The starting design was a 124-residue nanobody directed at a bacterial dinitrogenase iron-molybdenum cofactor biosynthesis domain-containing protein. All structures and binding effects described here were computed, and none was measured.

Target sequence: MIIFISAQEPKLDGAIDERFGRCPYLIKMDTESGQWEALANPGASHSGGAGVAAAQFLIDQKANVAISGDFGPHAASALAAANVEMRLFGDHTSSVQQILSRYEQGLLPAFK

Starting binder sequence: EVQLVESGGGLVQPGGSLRLSCAASGFTFSGYLMSWVRQAPGKGLEWVAVITSILGETDYVDSVKGRFTISRDNAKKSLYLQMNSLRAEDTAVYYCARPRKGGNAYLPGSIDVRGQGTLVTVSS

This is the structural model for those sequences.
């Protein structure tokens, strides 16, 4: 399963970023292999349509789950059409590692 | 068929130690968060410890923190609970458990599969 998390820093113990479309990094976790990598978010450099660009990037990367502070309506439409599960950070978390644990523990709210 | 089989329970004096084991079969063990829960005589199920599958992070009910250690060996499809400094209040049947995907892993009601349990008795 491929999980993406919007992040400020290119590391697991780094801070999350509330913004899906304009965060500088997207952390990709492959739960089957346990391998992860930090990828530059192509949406961050867009003057408009950042959320759609980020969503398309996740779809191209075979994402199953996207976790962020929010999703804009066009990004959410694109991700939903591709059957990408959308989850929100919720309260009390500050690192990518903490978000991954809370996702696995069933503690993250779904994006409507 | 999904199975979880606990072992390692027994009678031990207060202050003693036991190591519980759980053998898993019938599913991709390495892909699942796993937990230990216990049931003391006359009481309901209580969550004891959890270990995540992605990063191997652990958490414990407050009454066992510093005394119990949960661990896993994905190659052997096995879950463990090292119990040190045991107290009479730790007396219970201990169950290896696989919480339901998407369920709250801290709630015993989220358990999808559990074993038959192994009895731990702490008594002088």
């Amino acid at each position: 399963m491929i999980i993406f998390i919007s992040a400020q820093e290119p590391k697991l113990d780094g801070a999350i970023d509330e913004r899906f479309g304009r965060c500088p990094y997207l952390i990709k976790m492959d739960t089957e292999s346990g391998q992860w990598e930090a990828l530059a978010n192509p949406g961050a450099s867009h003057s408009g349509g950042a959320g759609v660009a980020a969503a398309q990037f996740l779809i191209d990367q075979k994402a199953n789950v996207a976790i962020s502070g929010d999703f804009g309506p066009h990004a959410a439409s694109a991700l939903a059409a591709a059957n990408v599960e959308m989850r929100l950070f919720g309260d009390h978390t500050s690192s990518v590692q903490q978000i991954l644990s809370r996702y696995e523990q069933g503690l993250l709210p779904a994006f409507k | 068929e999904v199975q979880l089989v606990e072992s390692g329970g027994g009678l031990v004096q207060p202050g003693g130690s036991l190591r519980l084991s759980c053998a898993a079969s019938g599913f991709t063990f390495s892909g699942y968060l796993m937990s230990w829960v216990r049931q003391a005589p006359g009481k309901g199920l209580e969550w004891v410890a959890v270990i995540t599958s992605i990063l191997g992070e652990t958490d414990y009910v407050d009454s066992v923190k510093g005394r119990f250690t949960i661990s896993r060996d994905n190659a052997k499809k096995s879950l463990y609970l090292q119990m040190n400094s045991l107290r009479a209040e730790d007396t219970a049947v201990y169950y290896c458990a696989r919480p339901r995907k998407g369920g709250n892993a801290y709630l015993p009601g989220s358990i999808d599969v559990r074993g038959q349990g192994t009895l731990v008795t702490v008594s002088s």

Residues are numbered sequentially along each chain, not by an antibody scheme. The nanobody sat against the target helix spanning Gln97 to Gln105. Target Glu104 lay at the centre, hydrogen-bonding with binder Leu33 in CDR1 and Ser53 and Ile54 in CDR2. CDR2 also covered the earlier part of the helix and reached target Met29, on a neighbouring strand, and Thr31. In CDR3, binder Ala105 and Tyr106 rested against target Gln105.

Each candidate was compared with the baseline, the best design up to that point. Mutations were carried forward only where stated.

## Candidate 1: Asn104→Ile

Binder Asn104, in CDR3, only grazed target Gln105, Gly106 and Leu107. Replacing it with Ile was predicted to make the binder far less potent than the baseline. The variant could not be placed reliably on the target, and such light original contacts did not explain the loss.

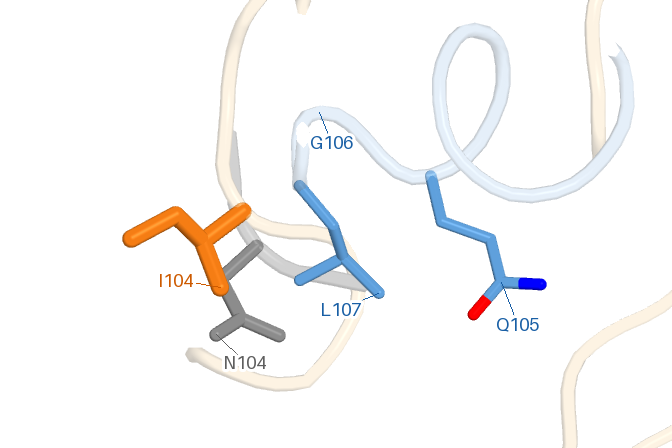
Binder Asn104→Ile beside target Gln105, Gly106 and Leu107, with the old side chain gray, the new one orange and target residues blue. The close-ups each come from a single predicted structure, whose polar contacts are dashed; some don't hold up in repeat predictions, and the text doesn't count them.

## Candidate 2: Ile54→Thr

Binder Ile54 lay against target Met29, Thr31 and Glu104, and its backbone hydrogen-bonded to that glutamate. Modelling indicated that Thr was likely detrimental to binding. No dependable pose emerged, but a smaller, more polar side chain would plausibly cover the methionine less well.

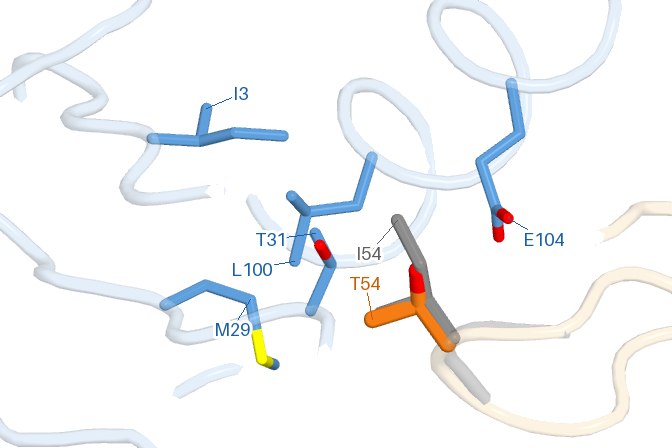
Binder Ile54→Thr near target Met29, Thr31, Leu100 and Glu104.

## Candidate 3: Leu33→Glu

Binder Leu33 leaned on target Glu104 and Gln105, with a backbone hydrogen bond to the former. In the Glu variant, predicted recognition of the target was far poorer. Its binding mode was uncertain, although repulsion from target Glu104 was a reasonable explanation.

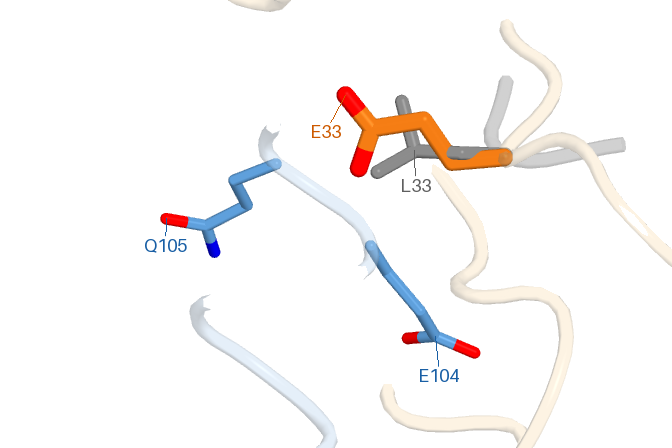
Binder Leu33→Glu beside target Glu104 and Gln105.

## Candidate 4: Ile54→His and Gly103→Leu

Binder Ile54 contacted target Met29, Thr31 and Glu104, while Gly103 in CDR3 brushed target Gln105 and Gly106. Together, the mutations rendered the binder much less potent in the model. No convincing complex formed. Either a polar ring on the methionine or added bulk in CDR3 could have been responsible.

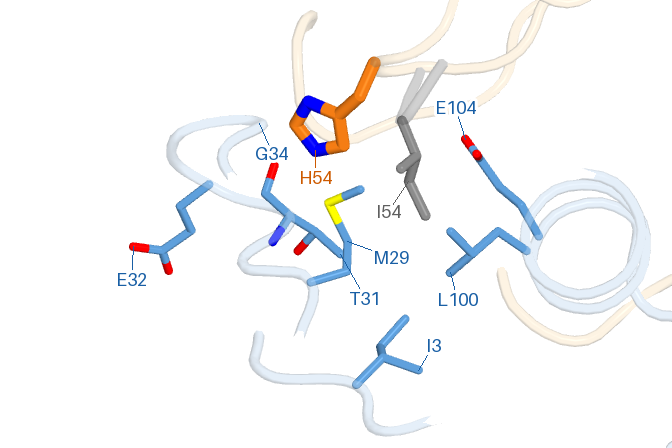
Binder Ile54→His, overlaid on the baseline pose, near target Met29, Thr31 and Glu104.

## Candidate 5: Ile54→Gln and Leu55→Tyr

Binder Ile54 covered the patch around target Met29, and its neighbour Leu55 lay on target Gln97 and Leu100. The double mutation was predicted to be highly detrimental to binding. It gave no trustworthy pose. Both changes brought polar groups to a largely nonpolar surface, but their effects could not be separated.

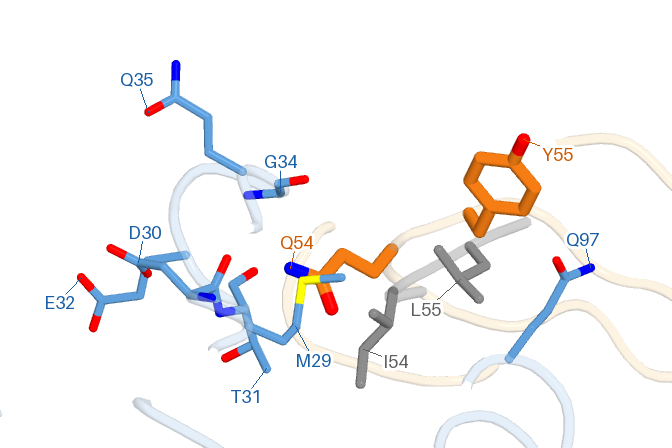
Binder Ile54→Gln and Leu55→Tyr, overlaid on the baseline pose, near target Met29, Thr31 and Gln97.

## Candidate 6: Thr52→Ser and Glu57→Met

In CDR2, binder Thr52 touched target Glu104, and binder Glu57 hydrogen-bonded to target Gln97 and Ser101. With both mutated, computed recognition was much poorer. The variant's placement was unresolved. Ser lacks threonine's methyl group and Met cannot reproduce the glutamate's hydrogen bonds, so either loss may have mattered.

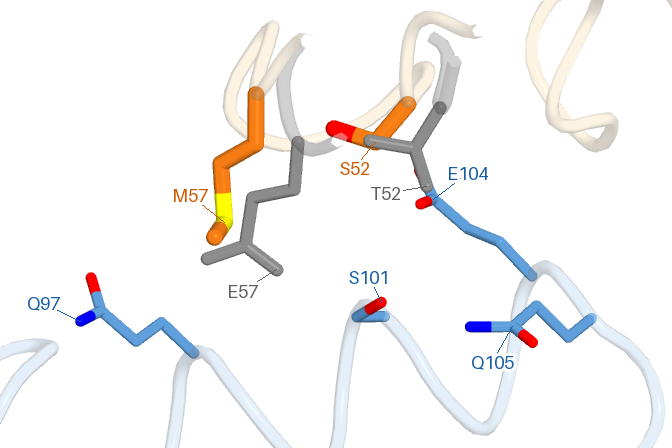
Binder Thr52→Ser and Glu57→Met with target Gln97, Ser101, Glu104 and Gln105.

## Candidate 7: Leu55→Phe

Binder Leu55 rested on Gln97 and Leu100 of the target helix. Phe was predicted to render the binder more potent. The ring kept both contacts and reached target Leu12, while binder Tyr106 gained a contact with target Leu107. The larger nonpolar side chain probably filled the space by target Leu12 and Leu100 more completely. This candidate became the baseline.

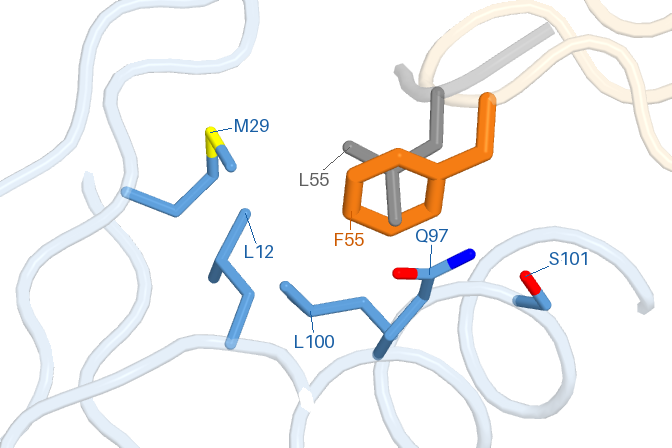
Binder Leu55→Phe among target Leu12, Met29, Gln97 and Leu100.

## Candidate 8: Leu33→Lys

In the new baseline, binder Leu33 still lay against target Glu104 and Gln105. Lys was computed to be strongly detrimental to binding, and no reliable pose was found. Since both charges had fared poorly, the position appeared to depend on nonpolar packing, despite the nearby glutamate.

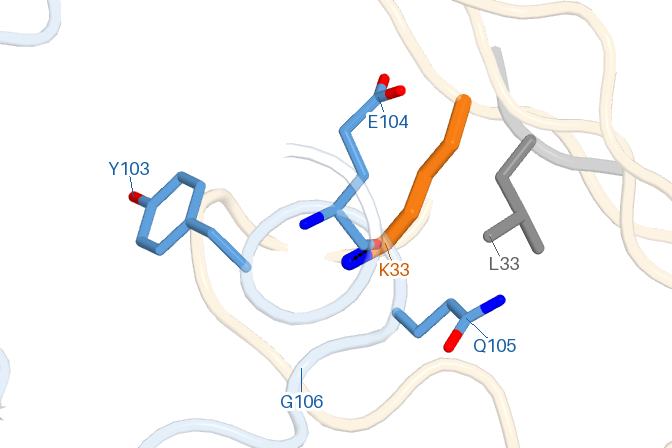
Binder Leu33→Lys near target Tyr103, Glu104, Gln105 and Gly106.

## Candidate 9: Ala105→Gln

Binder Ala105 sat against target Gln105, and their backbones shared a hydrogen bond. In the Ala105→Gln variant, predicted recognition was far poorer. The complex was ill defined, possibly because a longer side chain prevented the close approach that backbone pairing requires.

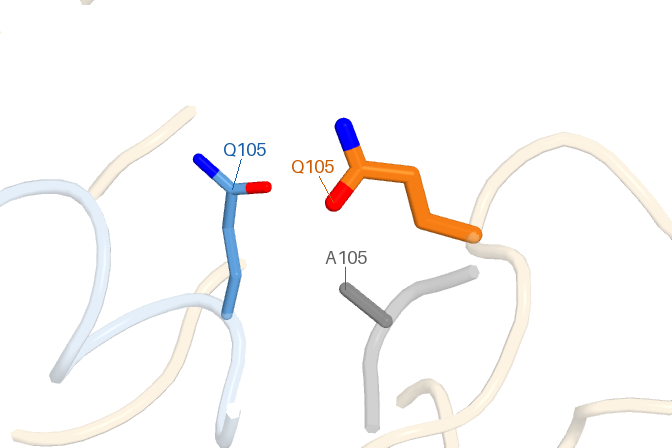
Binder Ala105→Gln beside target Gln105.

## Candidate 10: Asn104→Pro

Binder Asn104 made only marginal contact with target Gln105, Gly106 and Leu107. Pro left the binder far less potent in the model, without a credible pose. Pro and Ile both restrict the backbone and remove the side-chain amide, so Asn may have supported the shape of CDR3.

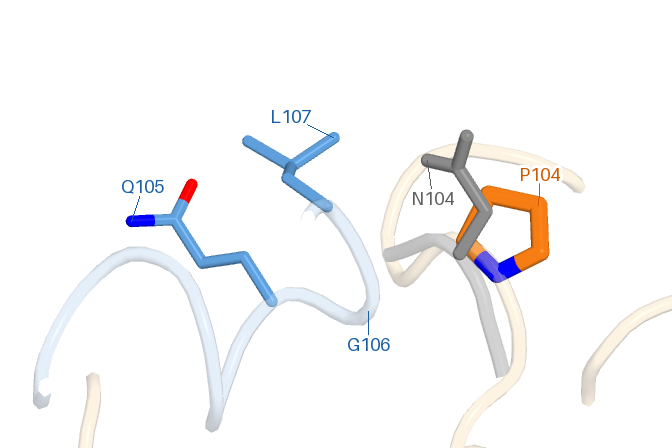
Binder Asn104→Pro beside target Gln105, Gly106 and Leu107.

## Candidate 11: Gly102→Ile

Binder Gly102, also in CDR3, scarcely reached target Gly106. Ile was predicted to be severely detrimental to binding, and the variant had no well-defined position. Direct contacts did not account for this, though the loop may have needed glycine's conformational freedom.

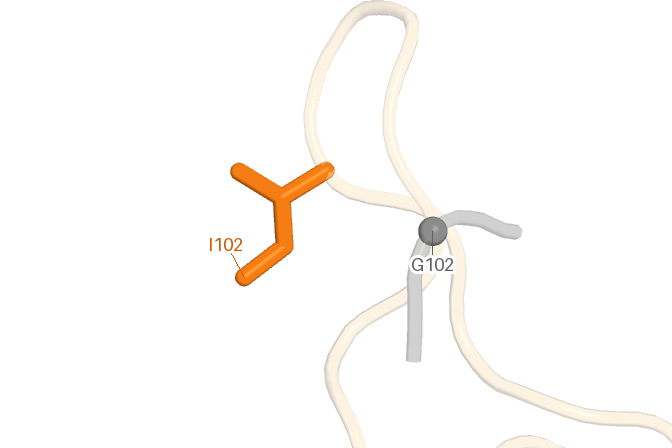
Binder Gly102→Ile, overlaid on the baseline pose, with no target residue close enough to draw.

## Candidate 12: Ile54→Leu and Glu57→Thr

Binder Ile54 touched target Met29, Thr31 and Glu104, while binder Glu57 hydrogen-bonded to target Gln97 and Ser101. In the double variant, predicted recognition was far better, and both mutations joined Phe55 in the baseline.

Binder Leu54 stayed on target Met29 and Thr31 and kept the backbone hydrogen bond to target Glu104, although it no longer packed against that residue. Binder Thr57 gave up the bond to target Gln97 but both hydrogen-bonded to and nestled against target Ser101. Leucine's branching may have fitted better, and Thr removed a negative charge from a loop that faced target Glu104. Neither mutation was tested alone, so the gain belonged to the pair.

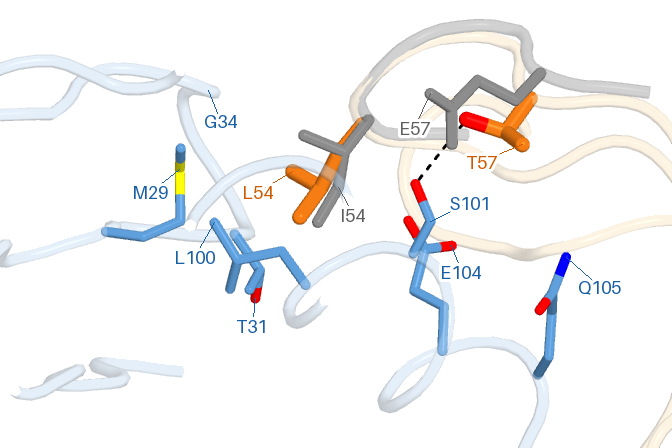
Binder Ile54→Leu and Glu57→Thr with target Met29, Thr31, Ser101 and Glu104.

## Candidate 13: Ser53→Ala and Pro108→Leu

Binder Ser53 hydrogen-bonded to target Glu104 through both backbone and side chain, whereas Pro108 in CDR3 had no persistent target contact. The mutations were predicted to leave the binder about equally potent and were not retained. Binder Ala53 kept the backbone bond, and Leu108 likewise made no lasting contact. The serine hydroxyl therefore seemed dispensable, unless the two changes offset each other.

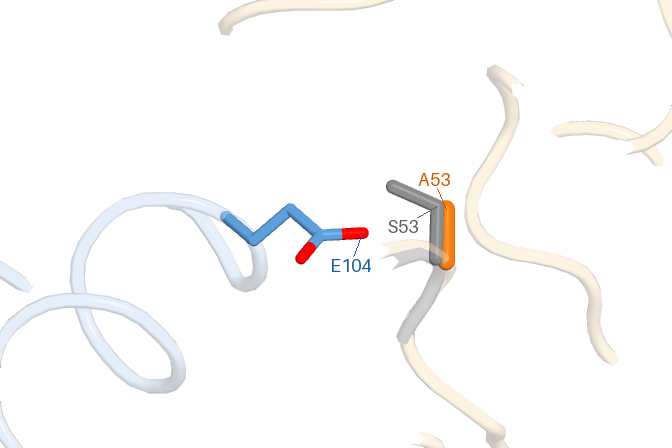
Binder Ser53→Ala beside target Glu104.

## Candidate 14: Phe55→Ser

Binder Phe55 now contacted target Leu12, Met29, Gln97 and Leu100. Modelling indicated that Ser was likely very detrimental to binding. No reliable arrangement was obtained, presumably because a small polar residue left this hydrophobic patch uncovered.

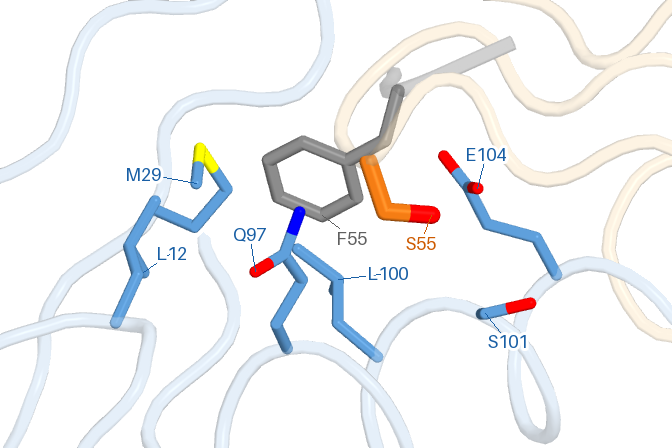
Binder Phe55→Ser among target Leu12, Met29, Gln97 and Leu100.

## Candidate 15: Thr52→Arg

Binder Thr52 was tucked against target Glu104 and Gln105. In the Arg variant, computed recognition was far poorer, and the pose was uncertain. Arg could in principle pair with the glutamate, but it was probably too large for a site so close to the helix.

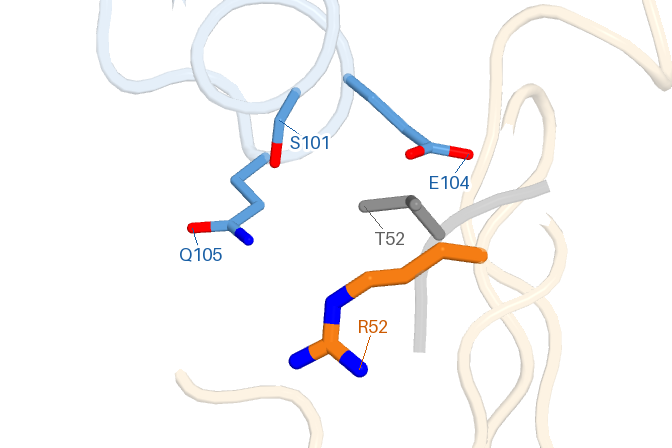
Binder Thr52→Arg near target Ser101, Glu104 and Gln105.

## Candidate 16: Leu33→Arg and Thr52→Glu

Binder Leu33 and Thr52 both lay against target Glu104 and Gln105. The two mutations were predicted to render the binder much less potent. The model could not settle on a complex. The result was consistent with long, charged side chains being unsuitable here, but it did not apportion the loss.

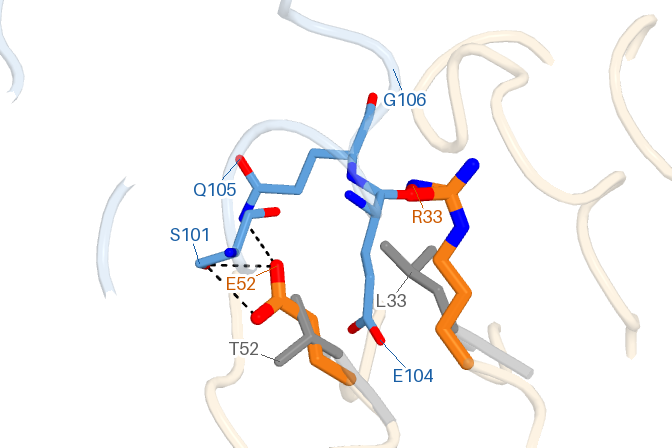
Binder Leu33→Arg and Thr52→Glu near target Ser101, Glu104, Gln105 and Gly106.

## Candidate 17: Phe55→Leu

This mutation restored the starting residue in place of binder Phe55, which spanned target Leu12, Met29, Gln97 and Leu100. It was computed to be detrimental to binding. Leu retained only target Gln97 and Leu100, and binder Leu54 also lost its contact with target Met29. The ring thus appeared both to extend the hydrophobic contact and to help seat its neighbour.

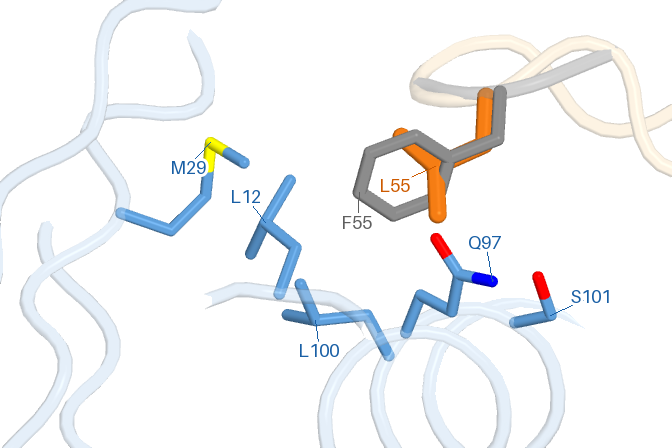
Binder Phe55→Leu among target Leu12, Met29, Gln97 and Leu100.

## Candidate 18: Thr52→Glu

Binder Thr52, resting on target Glu104 and Gln105, was changed to Glu on its own. Predicted recognition was far poorer. The new glutamate touched and hydrogen-bonded to target Ser101, but it lay close to the like charge of target Glu104, and binder Thr57 lost both its contacts with that serine. Repulsion and the lost contacts probably outweighed the new bond.

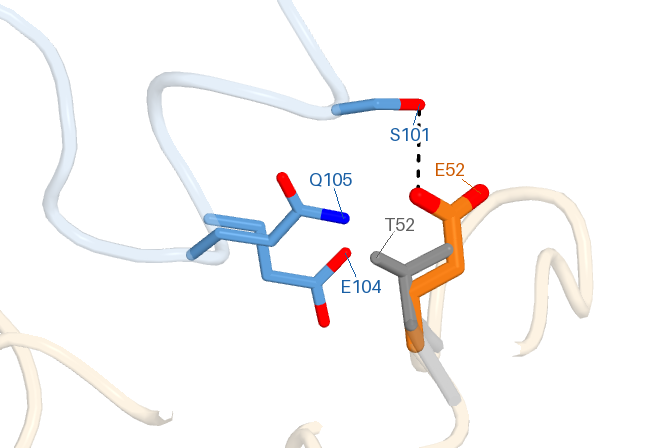
Binder Thr52→Glu near target Ser101, Glu104 and Gln105.

## The best design

Candidate 12 ranked highest, carrying Ile54→Leu, Leu55→Phe and Glu57→Thr, all in CDR2. Its predicted binding was far better than that of the starting design, and its interface was modelled with moderate confidence.

Final binder sequence: EVQLVESGGGLVQPGGSLRLSCAASGFTFSGYLMSWVRQAPGKGLEWVAVITSLFGTTDYVDSVKGRFTISRDNAKKSLYLQMNSLRAEDTAVYYCARPRKGGNAYLPGSIDVRGQGTLVTVSS

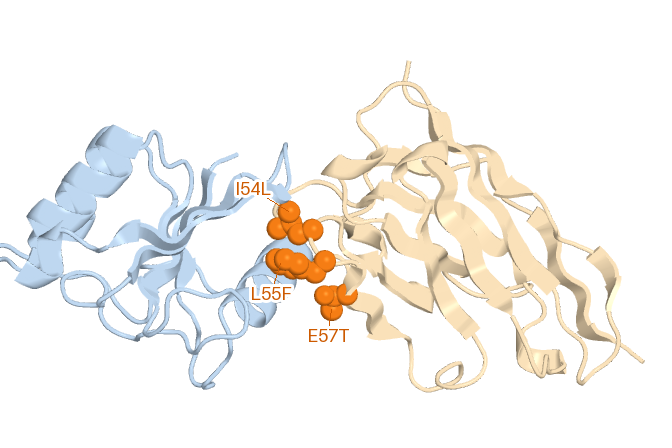
The final complex, with the target pale blue, the binder pale orange and side chains that differ from the start as orange spheres.

## What the target wants from a binder

The predictions favoured a binder that surrounded target Glu104 and Gln105 with uncharged side chains and backbone hydrogen bonds. Binder Leu33 and Thr52 supplied packing, the backbone at binder positions 53 and 54 engaged the glutamate, and binder Ala105 and Tyr106 held the glutamine. The adjacent patch of target Leu12, Met29 and Leu100 was best matched by an aliphatic residue at binder position 54 and Phe at 55. Binder Leu54 was favoured jointly with Thr57, a short polar partner for target Ser101.

The predictions argued against charge of either sign at binder positions 33 and 52, polar replacements at 54, and smaller side chains at 55. In CDR3, they favoured keeping Gly102, Asn104 and the small Ala105, and possibly Gly103, since bulky or rigid substitutions were costly even where the original residue hardly met the target.